How can a nanobody grip a surface that mixes greasy and charged groups? On this polyketide cyclase from Xanthomonadales, aromatic and aliphatic side chains lie beside acids and bases, so a binder must cover nonpolar surface without leaving buried polar groups unpaired.

Target sequence: MASKADIATEFLSLCASGKVREAYDRHVAENFRHHNAYFPGDRDALLTAMEQSAQSEPNKSFTVRQTIESADRVAVMSHLRRAQVDLEYAVVHILRFEQGRIVEMWDVAQEIPRDSPNQLGMF

Starting nanobody: QLQLVESGGGLVQAGGSMRLSCAASGSNIYARIGWHRQAPGKQRELVAAILLDKTKYDDSVKGRFTISRDNTKNTVYLQMNSLKVEDTAVYYCARGDYLSLRRFDYWGQGTQVTVSS

All structures and binding effects here are computed, not measured, and may be mistaken. Numbering runs sequentially along each chain rather than following an antibody scheme. Substitutions are always in the binder, and each mutant is compared with the reference, the best design so far.

## Mutant 1

Problem: Asp97 in CDR3 only grazes target Ser56. What does Asp97Arg do?

Solution: It ranks far worse, with no reliable pose. A long cation may be unwelcome near target Arg82.

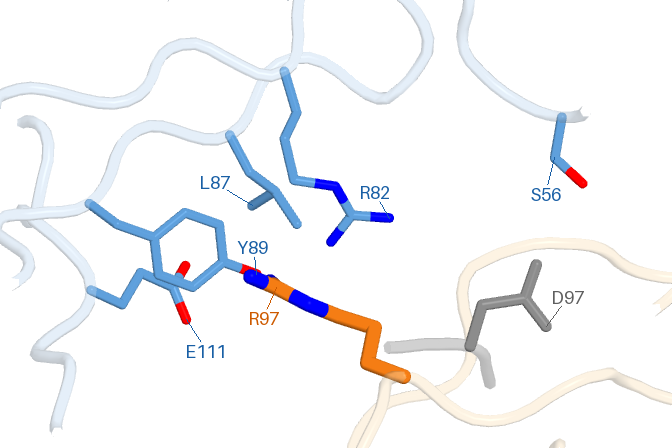
Asp97Arg is overlaid on the reference pose near target Ser56 and Arg82, with the old side chain gray, the new orange and target residues blue. These views use one predicted model apiece and draw its polar contacts as dashes; a bond that most other predictions lack is treated as absent in the text.

## Mutant 2

Problem: Ser27 hydrogen-bonds to target Gln52, Leu52 touches target Pro40, and Leu99 lies against target Lys60, Leu80 and Arg82. How does Ser27Leu/Leu52Arg/Leu99Ile fare?

Solution: Predicted affinity decreases. The modelled complex is too uncertain to single out a cause.

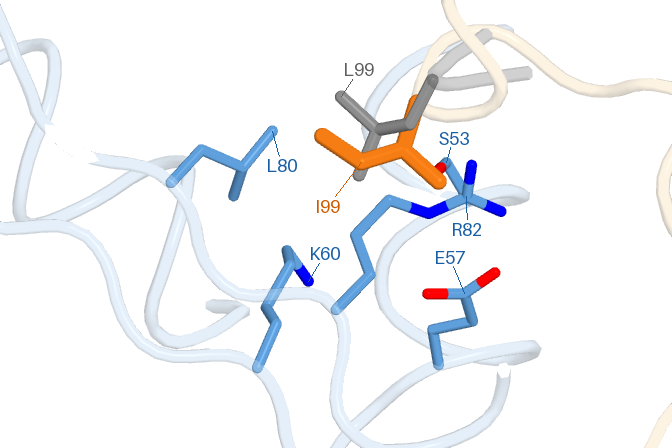
Leu99Ile is shown beside target Lys60, Leu80 and Arg82.

## Mutant 3

Problem: Ser27 bonds to target Gln52, while Tyr98 nestles among target Phe39, Leu46, Ala49, Met50 and Ser53. What follows from Ser27Thr/Tyr98Phe?

Solution: The mutant ranks far worse and cannot be placed confidently. The tyrosine hydroxyl may matter, but its removal is not tested alone.

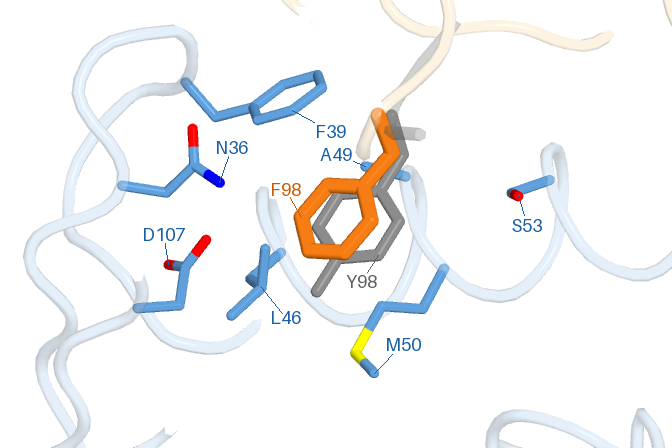
Tyr98Phe appears among target Phe39, Leu46 and Met50.

## Mutant 4

Problem: Asp97 skims target Ser56, Leu101 contacts target Tyr89 and Ala109, and Tyr106 meets target Glu57 and Val85. How does Asp97His/Leu101Met/Tyr106Trp compare?

Solution: It is predicted to destabilize the complex greatly. No dependable pose emerges; the larger rings might crowd the interface.

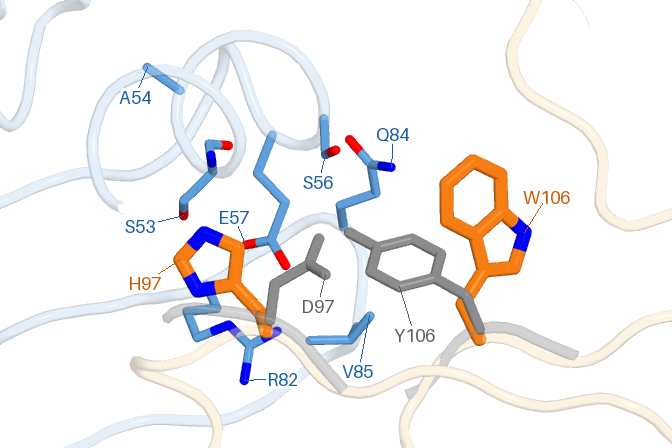
Tyr106Trp and Asp97His are overlaid on the reference pose near target Ser56, Glu57 and Val85.

## Mutant 5

Problem: Tyr106 hydrogen-bonds to target Glu57 and rests against it and target Val85. What is the effect of Tyr106Lys?

Solution: Predicted affinity decreases sharply, and the pose is unresolved. Lysine could pair with glutamate, but probably cannot replace the ring's broad contact.

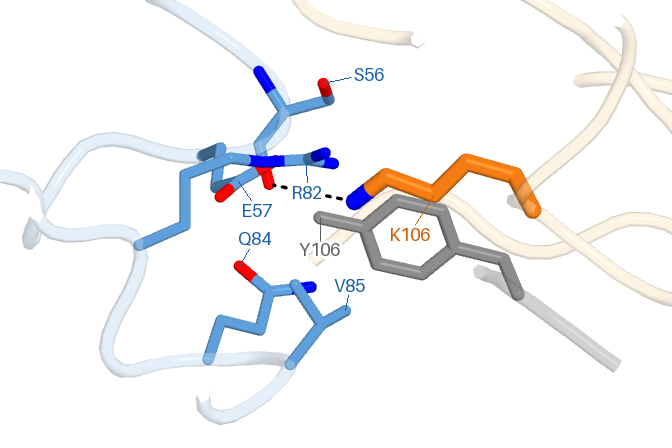
Tyr106Lys is drawn with target Glu57 and Val85.

## Mutant 6

Problem: Tyr30 covers target Phe39, Ala45 and Thr48, Leu51 touches target Tyr38, and Tyr98 sits between target Phe39 and the neighboring helix. Where does Tyr30Ile/Leu51Asp/Tyr98Asn rank?

Solution: It ranks far worse, without a trustworthy pose. Removing so much nonpolar surface is a plausible cause.

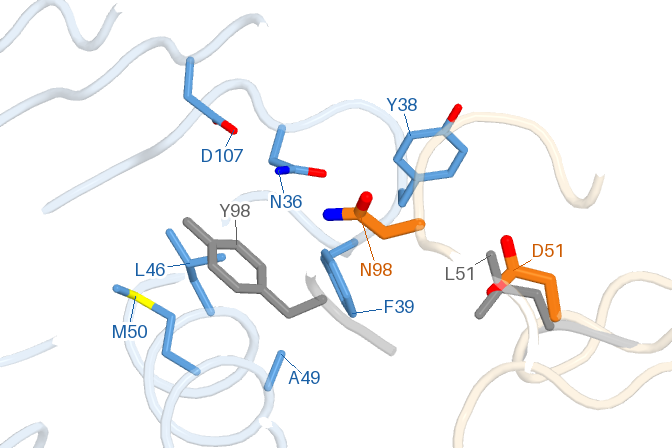
Tyr98Asn and Leu51Asp are overlaid on the reference pose near target Tyr38 and Phe39.

## Mutant 7

Problem: Ser27 bonds to target Gln52, Leu99 contacts target Lys60, Leu80 and Arg82, and Arg103 forms a salt bridge with target Glu111. What does Ser27Asn/Leu99Asp/Arg103Ile do?

Solution: The ranking is essentially unchanged, so the reference stays. Asp99 adds a salt bridge to target Lys60 and a hydrogen bond to target Ser53, while Ile103 has no lasting contact. Gains and losses may cancel.

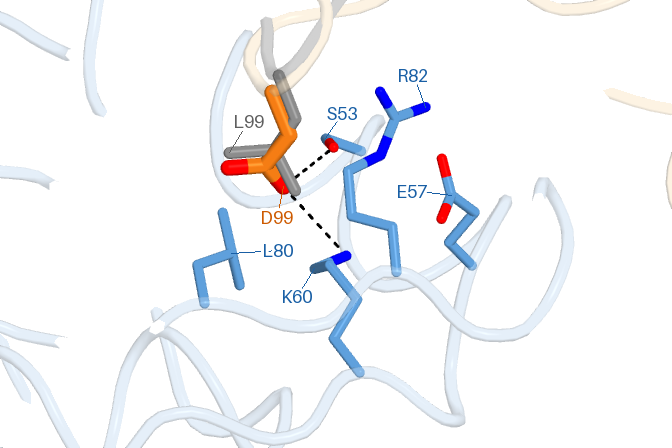
Leu99Asp is shown with target Ser53, Lys60 and Arg82.

## Mutant 8

Problem: Gly96 has no regular partner, while Leu99 leans on target Lys60, Leu80 and Arg82. How does Gly96Ser/Leu99Gly fare?

Solution: It ranks worse, and its placement is uncertain. Moving a glycine could reshape CDR3, and the leucine's packing surface is gone.

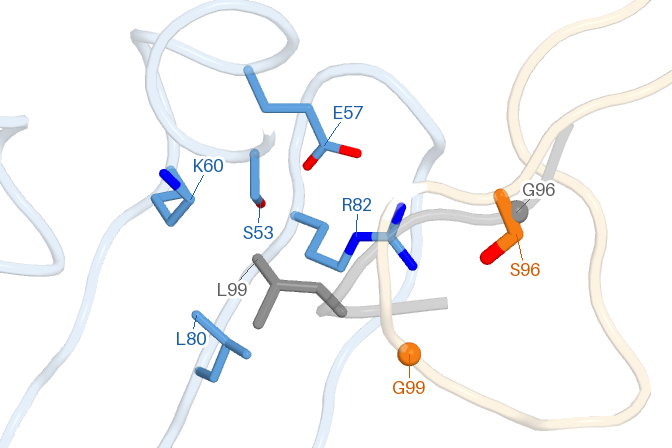
Leu99Gly and Gly96Ser are overlaid on the reference pose near target Lys60 and Leu80.

## Mutant 9

Problem: Arg102 in CDR3 lies against target Tyr38 and hydrogen-bonds to it. What follows from Arg102Gly?

Solution: Predicted affinity increases, and this mutant becomes the reference. Gly102 hardly reaches target Tyr38, but the backbone of binder Leu101 now bonds to that tyrosine, and binder Asn28 engages target Gln52. Glycine's flexibility may let the loop settle more favorably.

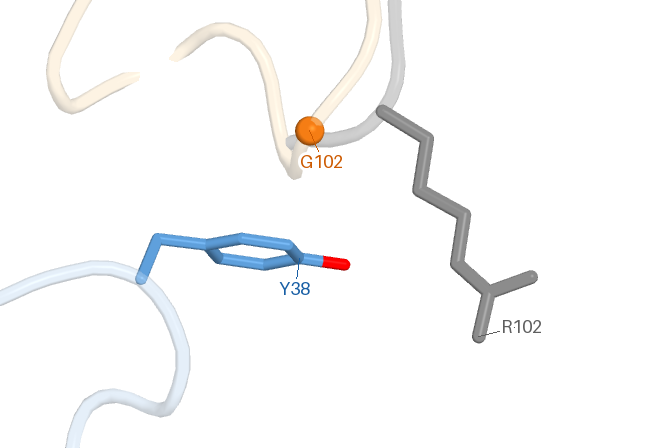
Arg102Gly appears beside target Tyr38.

## Mutant 10

Problem: Asn28 bonds to target Gln52, Arg32 lacks a steady partner, and Leu99 touches target Lys60, Leu80 and Arg82. How does Asn28Ile/Arg32Ile/Leu99Gly compare?

Solution: It is predicted to destabilize the complex. Neither isoleucine holds a contact, and Gly99 offers only backbone hydrogen bonds. Lost packing at 99 would fit mutant 8 too, though neither mutant isolates it.

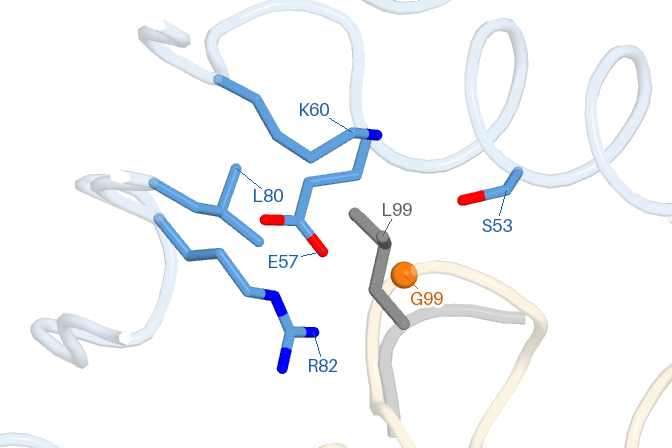
Leu99Gly is drawn with target Ser53, Leu80 and Arg82.

## Mutant 11

Problem: Leu52 rests on target Pro40, and Arg95 hydrogen-bonds to target Ser56. What does Leu52Met/Arg95Gln do?

Solution: Predicted affinity holds about level, and the reference stays. Met52 keeps the proline contact, whereas Gln95 merely brushes target Gln52 and Ser56, suggesting that the arginine's bond is dispensable.

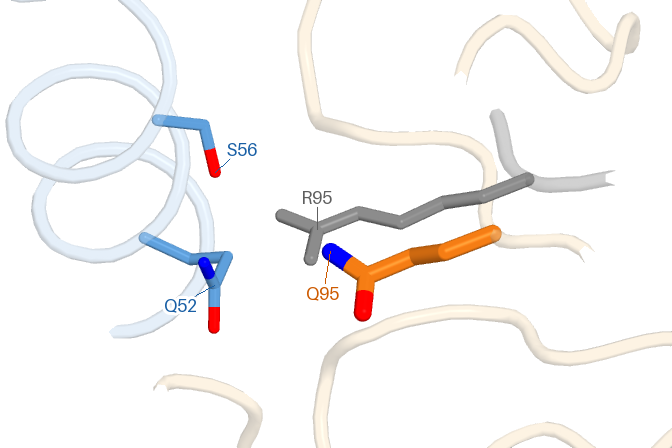
Arg95Gln is shown near target Gln52 and Ser56.

## Mutant 12

Problem: Ile33 makes no persistent target contact, Leu52 touches target Pro40, and Leu101 meets target Tyr89 and Ala109. Where does Ile33Val/Leu52Gly/Leu101Arg rank?

Solution: It ranks about the same and is not kept. Arg101 preserves the packing and adds a salt bridge to target Asp107, perhaps offsetting losses that include the proline contact.

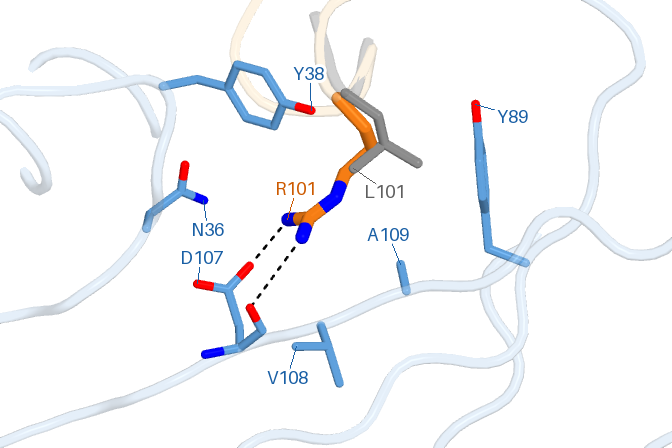
Leu101Arg appears with target Tyr89, Asp107 and Ala109.

## Mutant 13

Problem: Arg32 has no regular target partner, while Tyr106 bonds to target Glu57 and covers target Val85. What is the effect of Arg32Trp/Tyr106Glu?

Solution: Predicted affinity decreases. Both new side chains make only glancing contacts. Losing the ring probably hurts, as in mutant 5, and target Glu57 may repel the new acid.

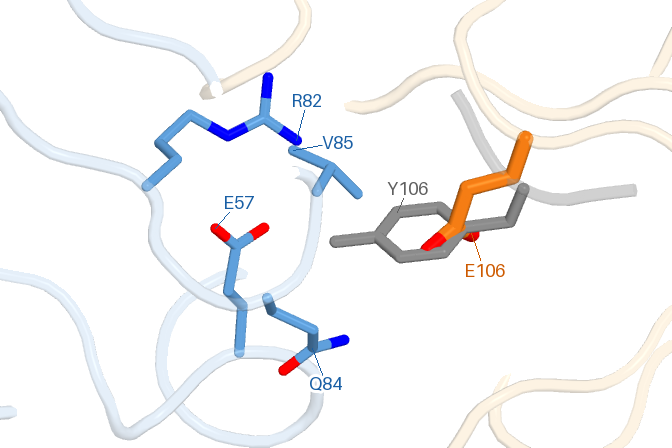
Tyr106Glu is drawn near target Glu57, Gln84 and Val85.

## Mutant 14

Problem: Tyr30 in CDR1 lies across target Phe39, Ala45, Thr48 and Ala49. How does Tyr30Thr fare?

Solution: It ranks worse. Thr30 just grazes target Gln52, and contacts shift elsewhere. Threonine seems too short to cover this largely nonpolar patch.

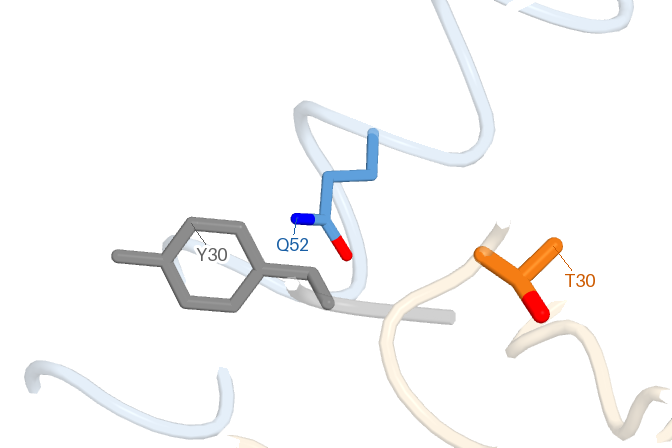
Tyr30Thr is shown near target Gln52, with the reference overlaid on the mutant's pose.

## Mutant 15

Problem: Ser100 lightly touches target Arg82 and Tyr89. What follows from Ser100Tyr?

Solution: The substitution is predicted to destabilize the complex severely, and no convincing pose results. With its present neighbors, the ring may be hard to accommodate.

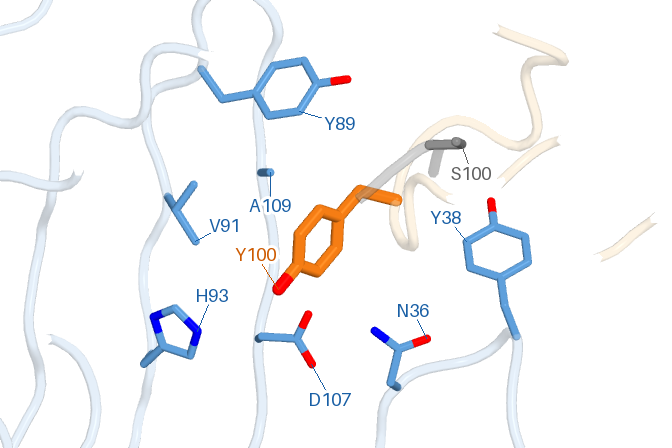
Ser100Tyr is overlaid on the reference pose near target Tyr89, Val91 and His93.

## Mutant 16

Problem: Asn28 hydrogen-bonds to target Gln52, which binder Ala31 only skims. What does Asn28Ile/Ala31Ser do?

Solution: The ranking scarcely moves, leaving the reference in place. Ile28 gives up the bonds to target Gln52, but binder Ser31 and Ser27 form their own, apparently compensating.

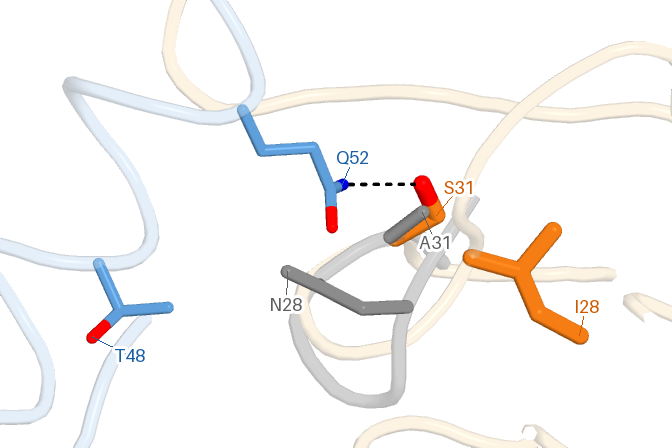
Asn28Ile and Ala31Ser appear beside target Thr48 and Gln52.

## Mutant 17

Problem: Tyr30 covers the patch around target Phe39, Asp97 brushes the target helix, and Tyr106 engages target Glu57 and Val85. How does Tyr30Asp/Asp97Ile/Tyr106Met compare?

Solution: It ranks worse. Ile97 packs against target Gln52, but Asp30 and Met106 make little contact. The two missing rings probably outweigh that gain.

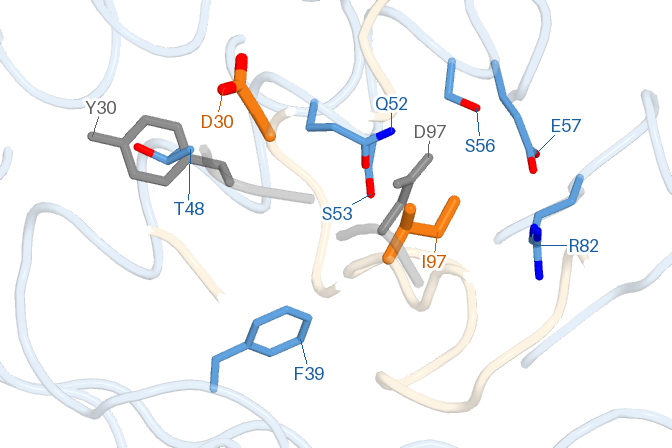
Tyr30Asp and Asp97Ile are shown near target Thr48 and Gln52, with the reference overlaid on the mutant's pose.

## Mutant 18

Problem: Ala31 skims target Gln52, Leu99 contacts target Lys60, Leu80 and Arg82, and Ser100 grazes target Arg82 and Tyr89. Where does Ala31Ser/Leu99Asp/Ser100Tyr rank?

Solution: It ranks better, and all three substitutions join the reference. Ser31 bonds to target Gln52, and Asp99 forms a salt bridge with target Arg82. Tyr100 lies against the target's strands at Leu80, Tyr89, Val91, Asp107 and Ala109, and hydrogen-bonds to target His93. Since Ser100Tyr alone ranks far worse, its effect appears to depend on context; perhaps Asp99 repositions the loop to admit the ring.

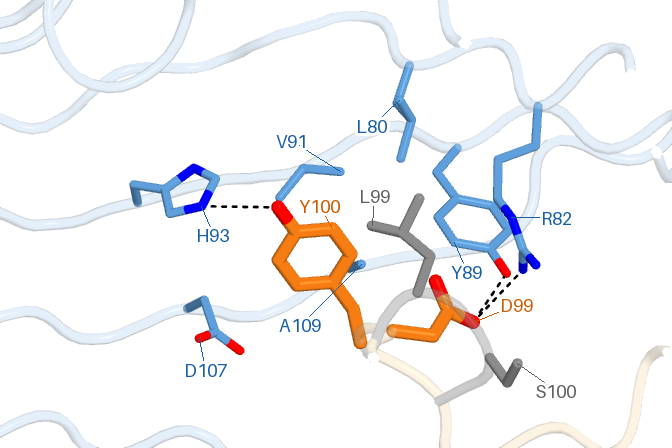
Leu99Asp and Ser100Tyr are drawn with target Arg82, Tyr89 and His93.

## Mutant 19

Problem: Ile29 has no lasting target contact, while Leu101 touches target Tyr89, Ala109 and Glu111 and bonds through its backbone to target Tyr38. What is the effect of Ile29Glu/Leu101Tyr?

Solution: The pair is predicted to stabilize the complex and is carried forward. Tyr101 packs among target Tyr38, Tyr89 and Ala109 and hydrogen-bonds to target Asp107, while Glu29 hardly meets target Gln52. A ring with a polar tip plausibly suits this mixed surface, although neither substitution is tested alone.

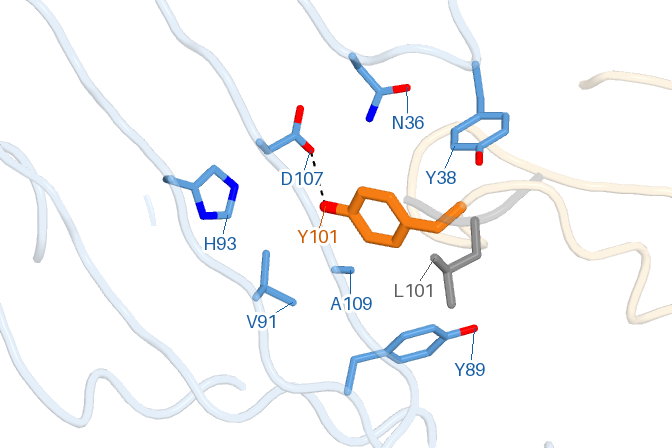
Leu101Tyr appears among target Tyr38, Tyr89, Asp107 and Ala109.

## What the predictions favor

The best design is mutant 19, which ranks far better than the start and carries Ile29Glu/Ala31Ser/Leu99Asp/Ser100Tyr/Leu101Tyr/Arg102Gly.

Final sequence: QLQLVESGGGLVQAGGSMRLSCAASGSNEYSRIGWHRQAPGKQRELVAAILLDKTKYDDSVKGRFTISRDNTKNTVYLQMNSLKVEDTAVYYCARGDYDYYGRFDYWGQGTQVTVSS

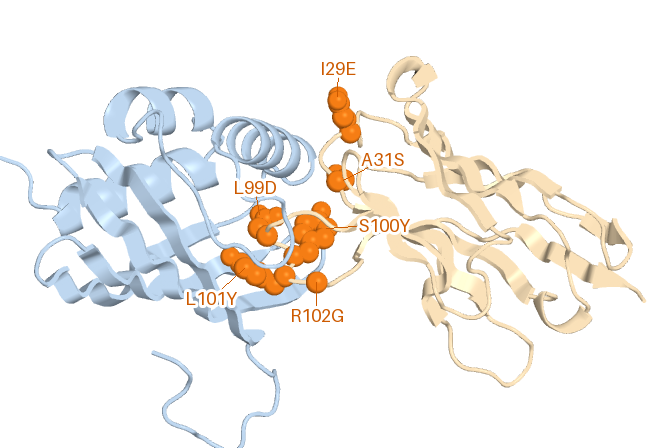
The final complex shows the target in pale blue and the binder in pale orange, with side chains that differ from the start as orange spheres.

The predictions favor an interface carried by binder tyrosines: Tyr30 and Tyr98 against target Phe39 and the adjoining helix, Tyr101 reaching target Asp107, and Tyr106 beside target Glu57 and Val85. Around them, small polar CDR1 side chains bond to target Gln52, and binder Asp99, Arg103 and Asp105 pair with target Lys60, Glu111 and Arg82, respectively.

Flexible glycine is favored over arginine at binder position 102. Tyr100 is favored only in company with Asp99 and Ser31, and its placement is uncertain: in the final model it rests against target Glu57 and Arg82 instead of its partners in mutant 18.

The predictions argue against shrinking Tyr30, replacing Tyr106, putting arginine at 97 or introducing Tyr100 alone. Less directly, since the evidence comes from combined substitutions, they also discourage altering Tyr98 or stripping the side chain from position 99.